# An antibody Fv against a helical face of an archaeal PIN-domain protein

This site mixes two kinds of chemistry. Valines, leucines and aromatic rings offer a nonpolar surface, but among them lie lysines and an arginine, whose charged tips need water or a polar partner. A binder has to cover the first without stranding the second. The target is a putative nucleic acid-binding protein from Archaea that contains a PIN domain.

Target sequence: MIVIDASAIAKYVLKEEHWEQVRDYLTAEPRSLDLALAEVSNAIWKHQVIYRKISSSEAKVLFKVLQKLGADVLILESFVGYLSGATEIAVKLGLDVVFIE

Starting Fv: VH: QVQLQQSGPELVKPGASVKMSCKASGYTYMFDIYGWVKQRTGQGLEWIGEIFPDVDEIYYNEKFKDKATLTADKSSNTAYMQLSSLTSEDSAVYFCARRWLFGPPNYDYWGQGTTVTVSS VL: DIELTQSPASLSASVGETVTITCRASGNIDDELAWYQQKQGKSPQLLVYKASNLADGVPSRFSGSGSGTQYSLKINSLQPEDFGSYYCQHSRFLPDATFGGGTKLEIK

Structure prediction before any mutation:
Amino acid sequence: MIVIDASAIAKYVLKEEHWEQVRDYLTAEPRSLDLALAEVSNAIWKHQVIYRKISSSEAKVLFKVLQKLGADVLILESFVGYLSGATEIAVKLGLDVVFIE
Amino acid sequence: QVQLQQSGPELVKPGASVKMSCKASGYTYMFDIYGWVKQRTGQGLEWIGEIFPDVDEIYYNEKFKDKATLTADKSSNTAYMQLSSLTSEDSAVYFCARRWLFGPPNYDYWGQGTTVTVSS
Amino acid sequence: DIELTQSPASLSASVGETVTITCRASGNIDDELAWYQQKQGKSPQLLVYKASNLADGVPSRFSGSGSGTQYSLKINSLQPEDFGSYYCQHSRFLPDATFGGGTKLEIK
Repeated sequence: MIVIDASAIAKYVLKEEHWEQVRDYLTAEPRSLDLALAEVSNAIWKHQVIYRKISSSEAKVLFKVLQKLGADVLILESFVGYLSGATEIAVKLGLDVVFIE
Repeated sequence: QVQLQQSGPELVKPGASVKMSCKASGYTYMFDIYGWVKQRTGQGLEWIGEIFPDVDEIYYNEKFKDKATLTADKSSNTAYMQLSSLTSEDSAVYFCARRWLFGPPNYDYWGQGTTVTVSS
Repeated sequence: DIELTQSPASLSASVGETVTITCRASGNIDDELAWYQQKQGKSPQLLVYKASNLADGVPSRFSGSGSGTQYSLKINSLQPEDFGSYYCQHSRFLPDATFGGGTKLEIK
């Protein structure tokens, strides 16, 4: 059983240093929290809006890739049903309201 | 190792359509992207477009967007290209090629090509 | 829209010679340039990606270099199997692939 966190998933999706090691873990039915999808969504948003390292079109594709990983690759454990939805909204809006919504 | 097997040659009449296939086999990663490239006899390579089946994105060279239609069947690892309203200018070899989203943005595996001959 | 201009369009050289092929981009492409080899009647094969990285299985006599808008492919000590056409390509993470016009390498 392999457990991966948001920072590892972000390395893969954003092609950060050592992303190749994460690729190998993705073939072994990795487990993560559903909250990790929200945290990676926030990382993508930061790279687009704050760091300006990726375009809006590139960010759109990376959000689709993340959604596909969550649906078909990662075995996601529920953090809390309401928090995954609220975290997704907060990440897209760039707010410090993650714990409320 | 990835292998791309393209469908056989096509002899077609002007005004017709043709649909060709490109089947991927061997070791493949999730997030493969399939491109299509035209080459007329004695000429260079022209990029037609590419399809990203895992996220349902399709990108066309503007020159070809009214000529070519790209589709894919994810379950069979097969990409398709249909060419419509064929003219003699469409007689060429058509290559399919693969890149991986997180690898180099360049085609590291190529099919053998499908020859299309449009007879007048 | 990036345009690529390859030179020369054709080139004759003898086995054992060293040749250089160039590719000029119409704007800065930040080393996002690849080189392909196409032998007569065959599919293209990737030689170099990101300006200077050799693809797997490519002999070390091939090397890529350049930056900004000017890029080169060098072939040291030409072998008979190096005869063919060479294409540069610019492509990004999202697809907008552009090929150069090609360079035909003939053996004298």

All structures here are computed, and every reported effect reflects a model's assessment of the interface rather than a measurement. Binder residues are marked HC (heavy chain) or LC (light chain), and unmarked residues are the target's. Numbering runs sequentially along each chain. Each design is compared with the template, the best design so far.

## The aromatic contacts and the light-chain edge

The variant with HC F31S and HC F102Y has far lower predicted affinity than the template. HC Phe31, in CDR-H1, rests against Val65, Lys68 and Leu69, while HC Phe102, in CDR-H3, meets Tyr12, Val13, Trp19 and Val65. The variant cannot be placed reliably, so its contacts are unknown. Serine removes a large nonpolar surface and tyrosine adds a hydroxyl, but this design cannot separate their effects.

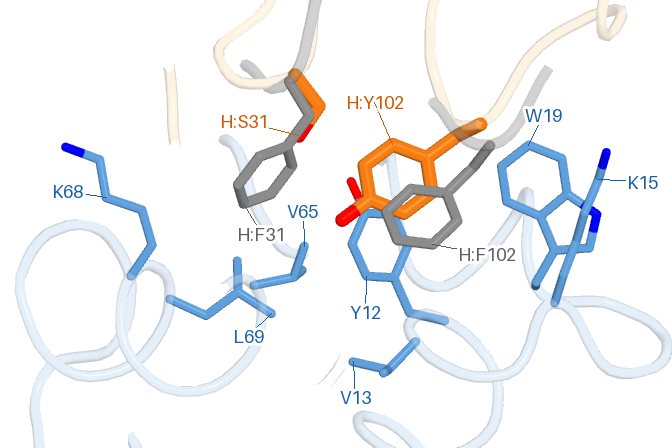
HC F31S and HC F102Y are laid onto the template's pose near Tyr12, Trp19, Val65 and Leu69, with old side chains gray, new ones orange and target residues blue. Each close-up shows one of several predicted models, with close polar atoms joined by dashes; the discussion ignores those that don't recur across predictions.

The binder bearing LC L94V is predicted to perform like the template, which is retained. The CDR-L3 leucine touches Ser57, Glu58 and Val61, whereas the shorter valine reaches only Glu58. The two lost contacts apparently contribute little.

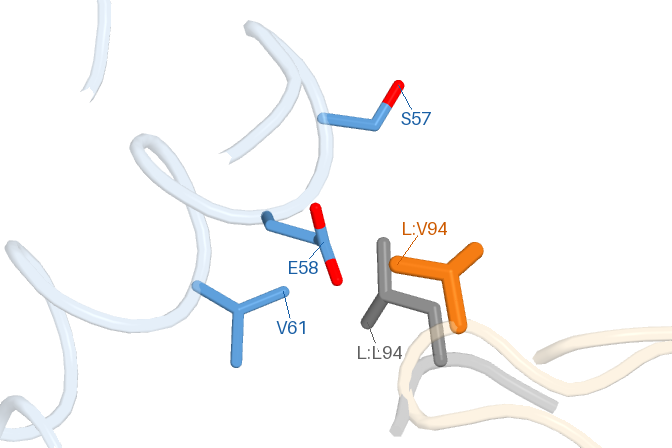
LC L94V is shown beside Ser57, Glu58 and Val61.

What LC N53S produces is essentially unaltered predicted binding, and it is not adopted. Neither asparagine nor serine at this CDR-L2 position keeps a contact with the target, which probably explains the indifference.

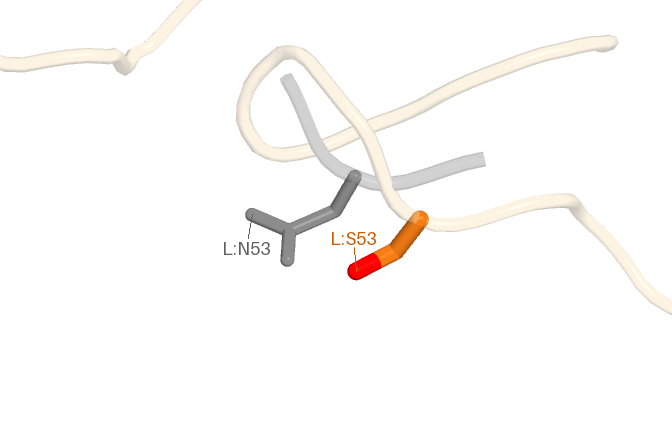
LC N53S is shown with no target residue close enough to draw.

With HC F102Y alone, predicted binding goes up, and this becomes the template. The ring keeps Tyr12 and Trp19 and trades packing against Val13 and Val65 for Lys15. The backbone hydrogen bond to Lys15 persists, and a new bond reaches the backbone of Val13, plausibly through the hydroxyl. HC Asp54 also gains a salt bridge to Lys68. This points to HC F31S as the likely cause of the earlier loss.

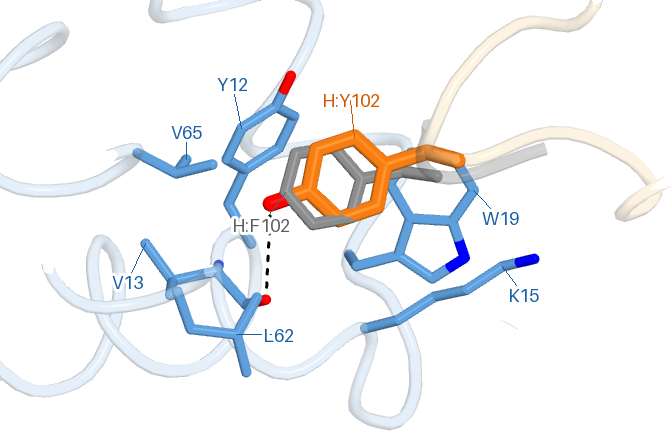
HC F102Y is shown among Tyr12, Val13, Lys15, Trp19 and Val65.

## CDR-H2 and neighbouring loops along the lysine-rich helix

As far as predicted binding goes, HC F52I with HC V55I is beneficial, and both are carried forward. In CDR-H2, HC Phe52 touches Val61, but its isoleucine replacement has no stable partner. HC Ile55 keeps the valine's contacts with Lys64 and Val65, and HC Leu101 now reaches Val61. The extra carbon at HC 55 may improve packing, or removing the ring may let CDR-H3 settle closer.

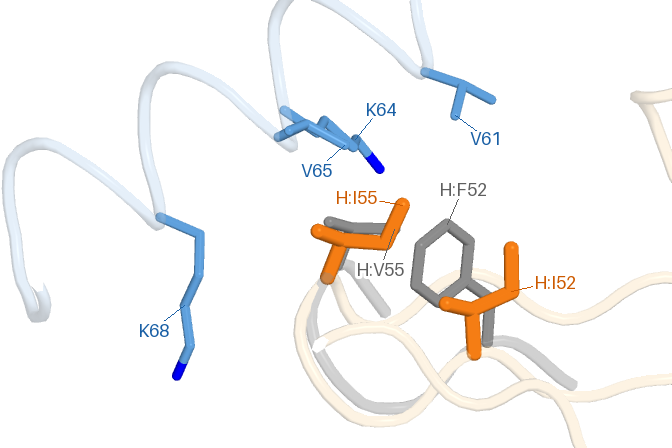
HC F52I and HC V55I are shown with Val61, Lys64, Val65 and Lys68.

The variant combining HC I55R, HC W100Q and LC F93M has far lower predicted affinity, and no dependable binding orientation emerges. In the template, HC Ile55 lies against Lys64 and Val65, HC Trp100 against Trp19 and Arg23, and LC Phe93 against Glu58, Val61 and Leu62. Positive charge beside Lys64 could be responsible, as could the loss of either aromatic side chain.

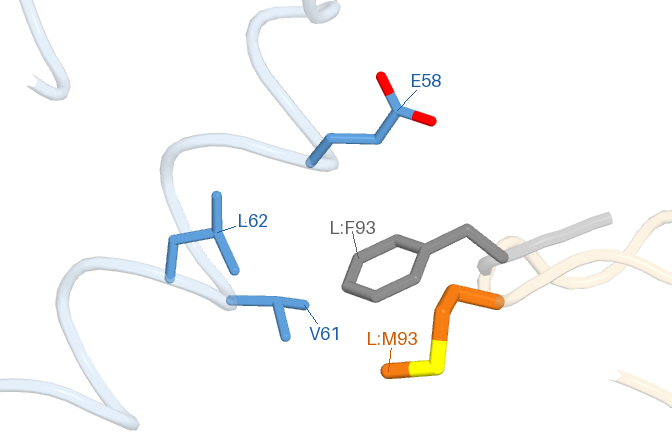
LC F93M is laid onto the template's pose beside Glu58, Val61 and Leu62.

## CDR-H3 and the rim of the site

The binder bearing HC Y29W, HC G103R and LC L94I is predicted to underperform the template. HC Tyr29 leans on Arg23, which the tryptophan only grazes. HC Gly103 just brushes Lys15, whereas arginine there brings a like charge close to Arg23. LC Ile94 adds Val61 to the leucine's contacts with Ser57 and Glu58. Repulsion or poorer packing around Arg23 may outweigh that addition.

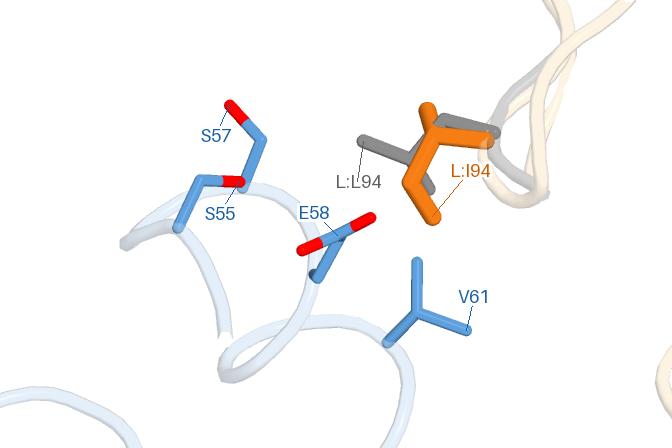
LC L94I is shown with Ser57, Glu58 and Val61.

What HC G103W produces is weaker predicted binding. Tryptophan packs against Lys15, which glycine hardly reaches, while LC Leu94 loses Glu58. Glycine takes little room and permits unusual backbone angles, so a side chain here may disturb the loop even as it adds contact.

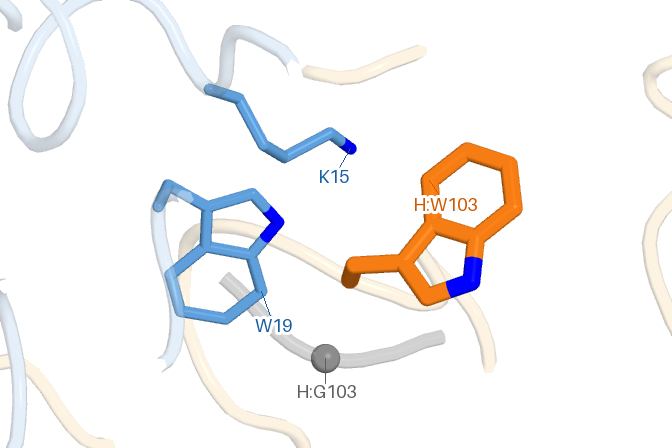
HC G103W is shown near Lys15 and Trp19.

With HC Y107F, HC D108Y and LC P95W, predicted binding goes up, and all three enter the template. Neither CDR-H3 position holds a target contact before or after. LC Trp95 reaches Ser57, where proline had no steady partner. Elsewhere, HC Leu101 gives up Val61 and gains a backbone hydrogen bond to Lys15, HC Tyr102 gains one to Arg23, and HC Met30 meets Lys68. HC Trp100 leaves Trp19 and Arg23. The benefit may come from a repositioned CDR-H3, though no single mutation can be credited.

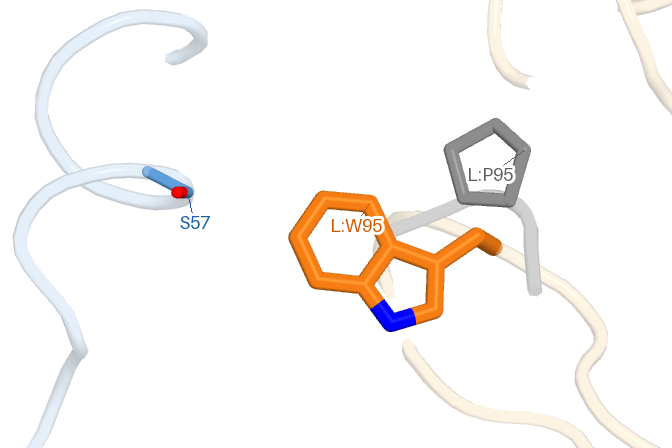
LC P95W is shown next to Ser57.

## The nonpolar patch and its flanking lysines

For predicted binding, the combination of HC F31L, HC I55L and HC Y59L is detrimental. HC Leu31 keeps Val65 and Lys68 but lacks the ring's reach to Tyr12 and Leu69. HC Leu55 stays on Lys64 and adds a backbone hydrogen bond to it, but loses Val65. HC Leu59 drops the tyrosine's marginal contact with Val61. HC Met30 also leaves Val73, so thinner coverage of the nonpolar patch is a plausible cause.

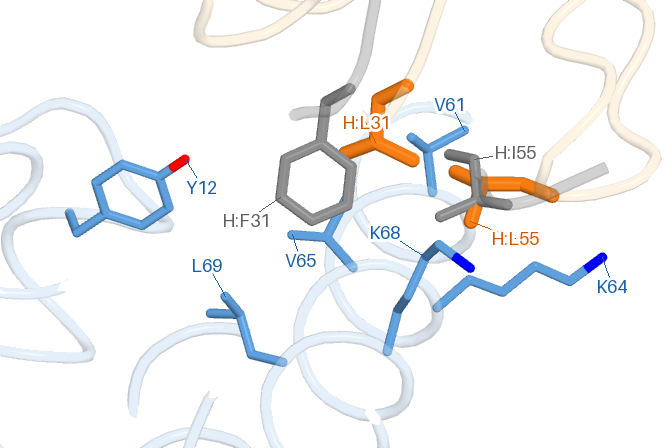
HC F31L and HC I55L are shown with Tyr12, Lys64, Val65, Lys68 and Leu69.

Variant HC Y59K has predicted affinity similar to the template's and is not kept. The CDR-H2 tyrosine only skims Val61, and lysine makes no lasting contact. LC Trp95 also loses Ser57 at no evident cost, suggesting that this contact is dispensable.

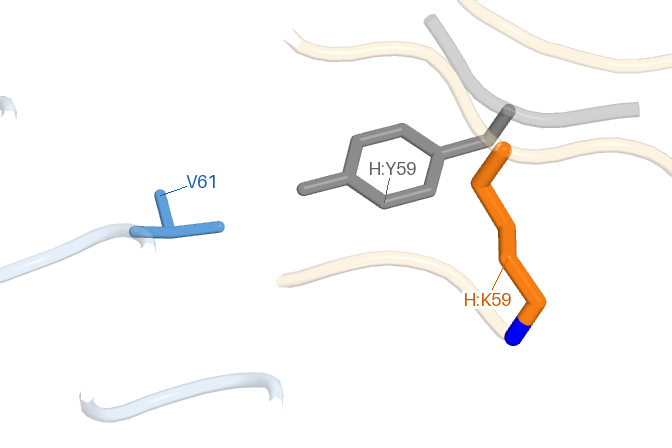
HC Y59K is shown near Val61.

The binder bearing HC L101F is predicted to underperform the template. Phenylalanine packs against Val61, Leu62 and Val65, but the leucine's backbone hydrogen bond to Lys15 disappears. So do the bond from HC Tyr102 to Arg23 and the packing of HC Asp54 against Lys68. The ring seems to gain its nonpolar contacts by pulling CDR-H3 out of a more favorable position.

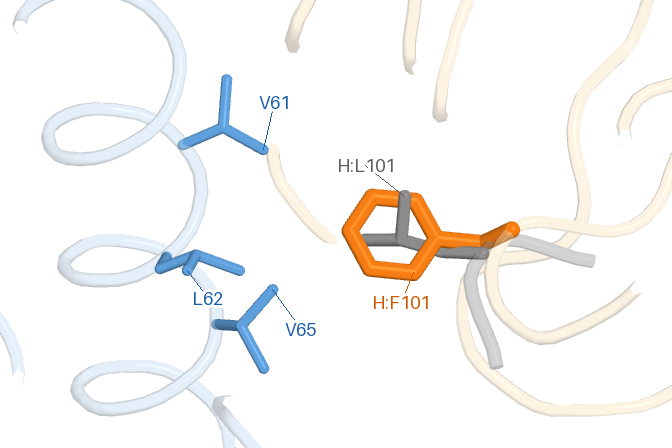
HC L101F is shown with Val61, Leu62 and Val65.

What HC F31Y and HC I55W produce together is far weaker predicted binding, with no trustworthy model of the complex. In the template, HC Phe31 sits among Tyr12, Val65, Lys68 and Leu69, and HC Ile55 shares Val65 with it. A hydroxyl may be buried without a partner, or the bulky indole may crowd the helix.

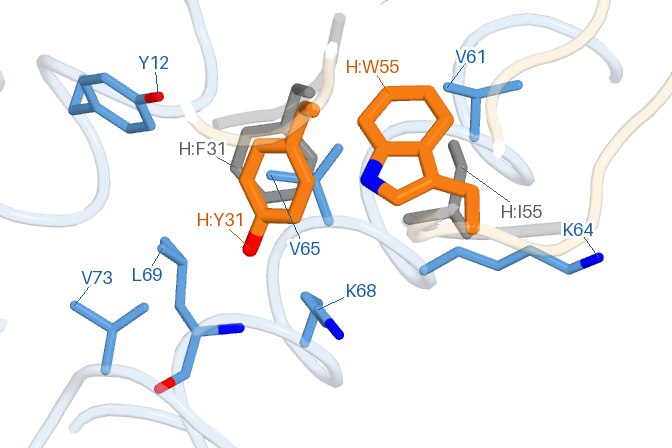
HC F31Y and HC I55W are laid onto the template's pose near Tyr12, Lys64, Val65, Lys68 and Leu69.

With HC I55L and HC G103S, predicted binding goes down sharply. HC Leu55 retains Lys64 and Val65 and adds a backbone hydrogen bond to Lys64. HC Ser103 settles against Lys15, which glycine only grazes. These local contacts do not explain the drop. A likelier cause lies nearby: HC Tyr102 loses its hydrogen bonds to Val13 and Arg23, and HC Asp54 no longer packs against Lys68.

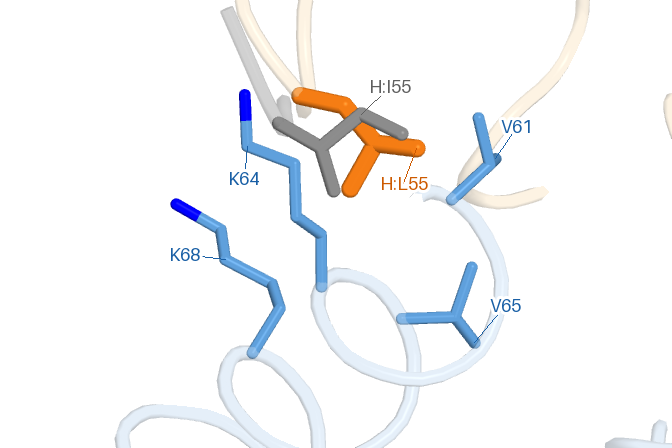
HC I55L is shown with Val61, Lys64, Val65 and Lys68.

As far as predicted binding goes, HC D54N with HC L101N is severely detrimental, and the Fv's placement becomes uncertain. In the template, HC Asp54 forms a salt bridge with Lys68, which neutral asparagine cannot reproduce. HC Leu101 makes a backbone hydrogen bond to Lys15, and a polar replacement may unsettle the loop that presents it. Either mutation could account for the loss.

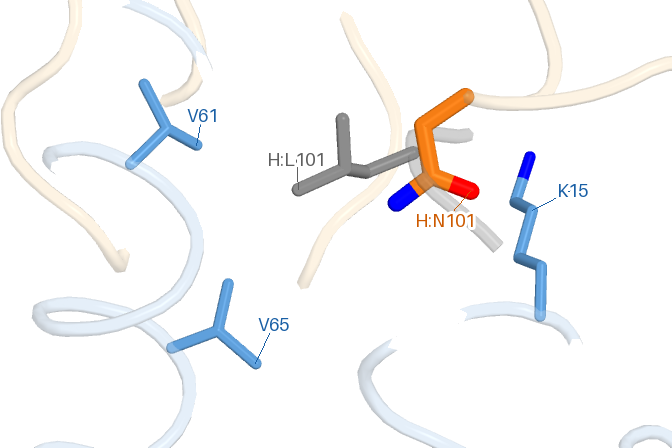
HC L101N is laid onto the template's pose near Lys15, Val61 and Val65.

## The interface as a whole

The best design carries HC F52I, V55I, F102Y, Y107F and D108Y, together with LC P95W. Its interface is modelled with confidence, and it is predicted to bind far better than the starting Fv.

Final Fv: VH: QVQLQQSGPELVKPGASVKMSCKASGYTYMFDIYGWVKQRTGQGLEWIGEIIPDIDEIYYNEKFKDKATLTADKSSNTAYMQLSSLTSEDSAVYFCARRWLYGPPNFYYWGQGTTVTVSS VL: DIELTQSPASLSASVGETVTITCRASGNIDDELAWYQQKQGKSPQLLVYKASNLADGVPSRFSGSGSGTQYSLKINSLQPEDFGSYYCQHSRFLWDATFGGGTKLEIK

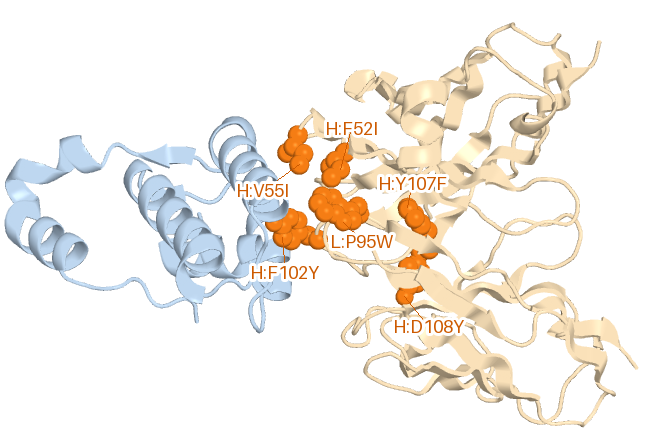
The final complex shows the target in pale blue and the binder in pale orange, with side chains that differ from the start as orange spheres.

The predictions favor two aromatic anchors: phenylalanine at HC 31 over Val65 and Leu69, and tyrosine at HC 102, which packs against Tyr12 and Trp19 while hydrogen bonding to the backbone of Val13. Along the lysine-rich helix, the favored design has a compact, beta-branched isoleucine at HC 55, introduced together with HC Ile52. Acidic side chains answer the lysines, with HC Asp54 facing Lys68 and the unvaried HC Glu57 facing Lys60 and Lys64.

In CDR-H3, the predictions favor leucine at HC 101 and glycine at HC 103, apparently because they preserve the loop's hydrogen bonds. Aromatic replacements at either position are best avoided, since they add contacts yet weaken predicted binding. Replacing HC Phe31, neutralizing HC Asp54, or putting leucine, arginine or tryptophan at HC 55 also looks unfavorable, although that evidence comes only from combined mutations. The peripheral positions HC 59, LC 53 and LC 94 each tolerate the mutation tested there alone.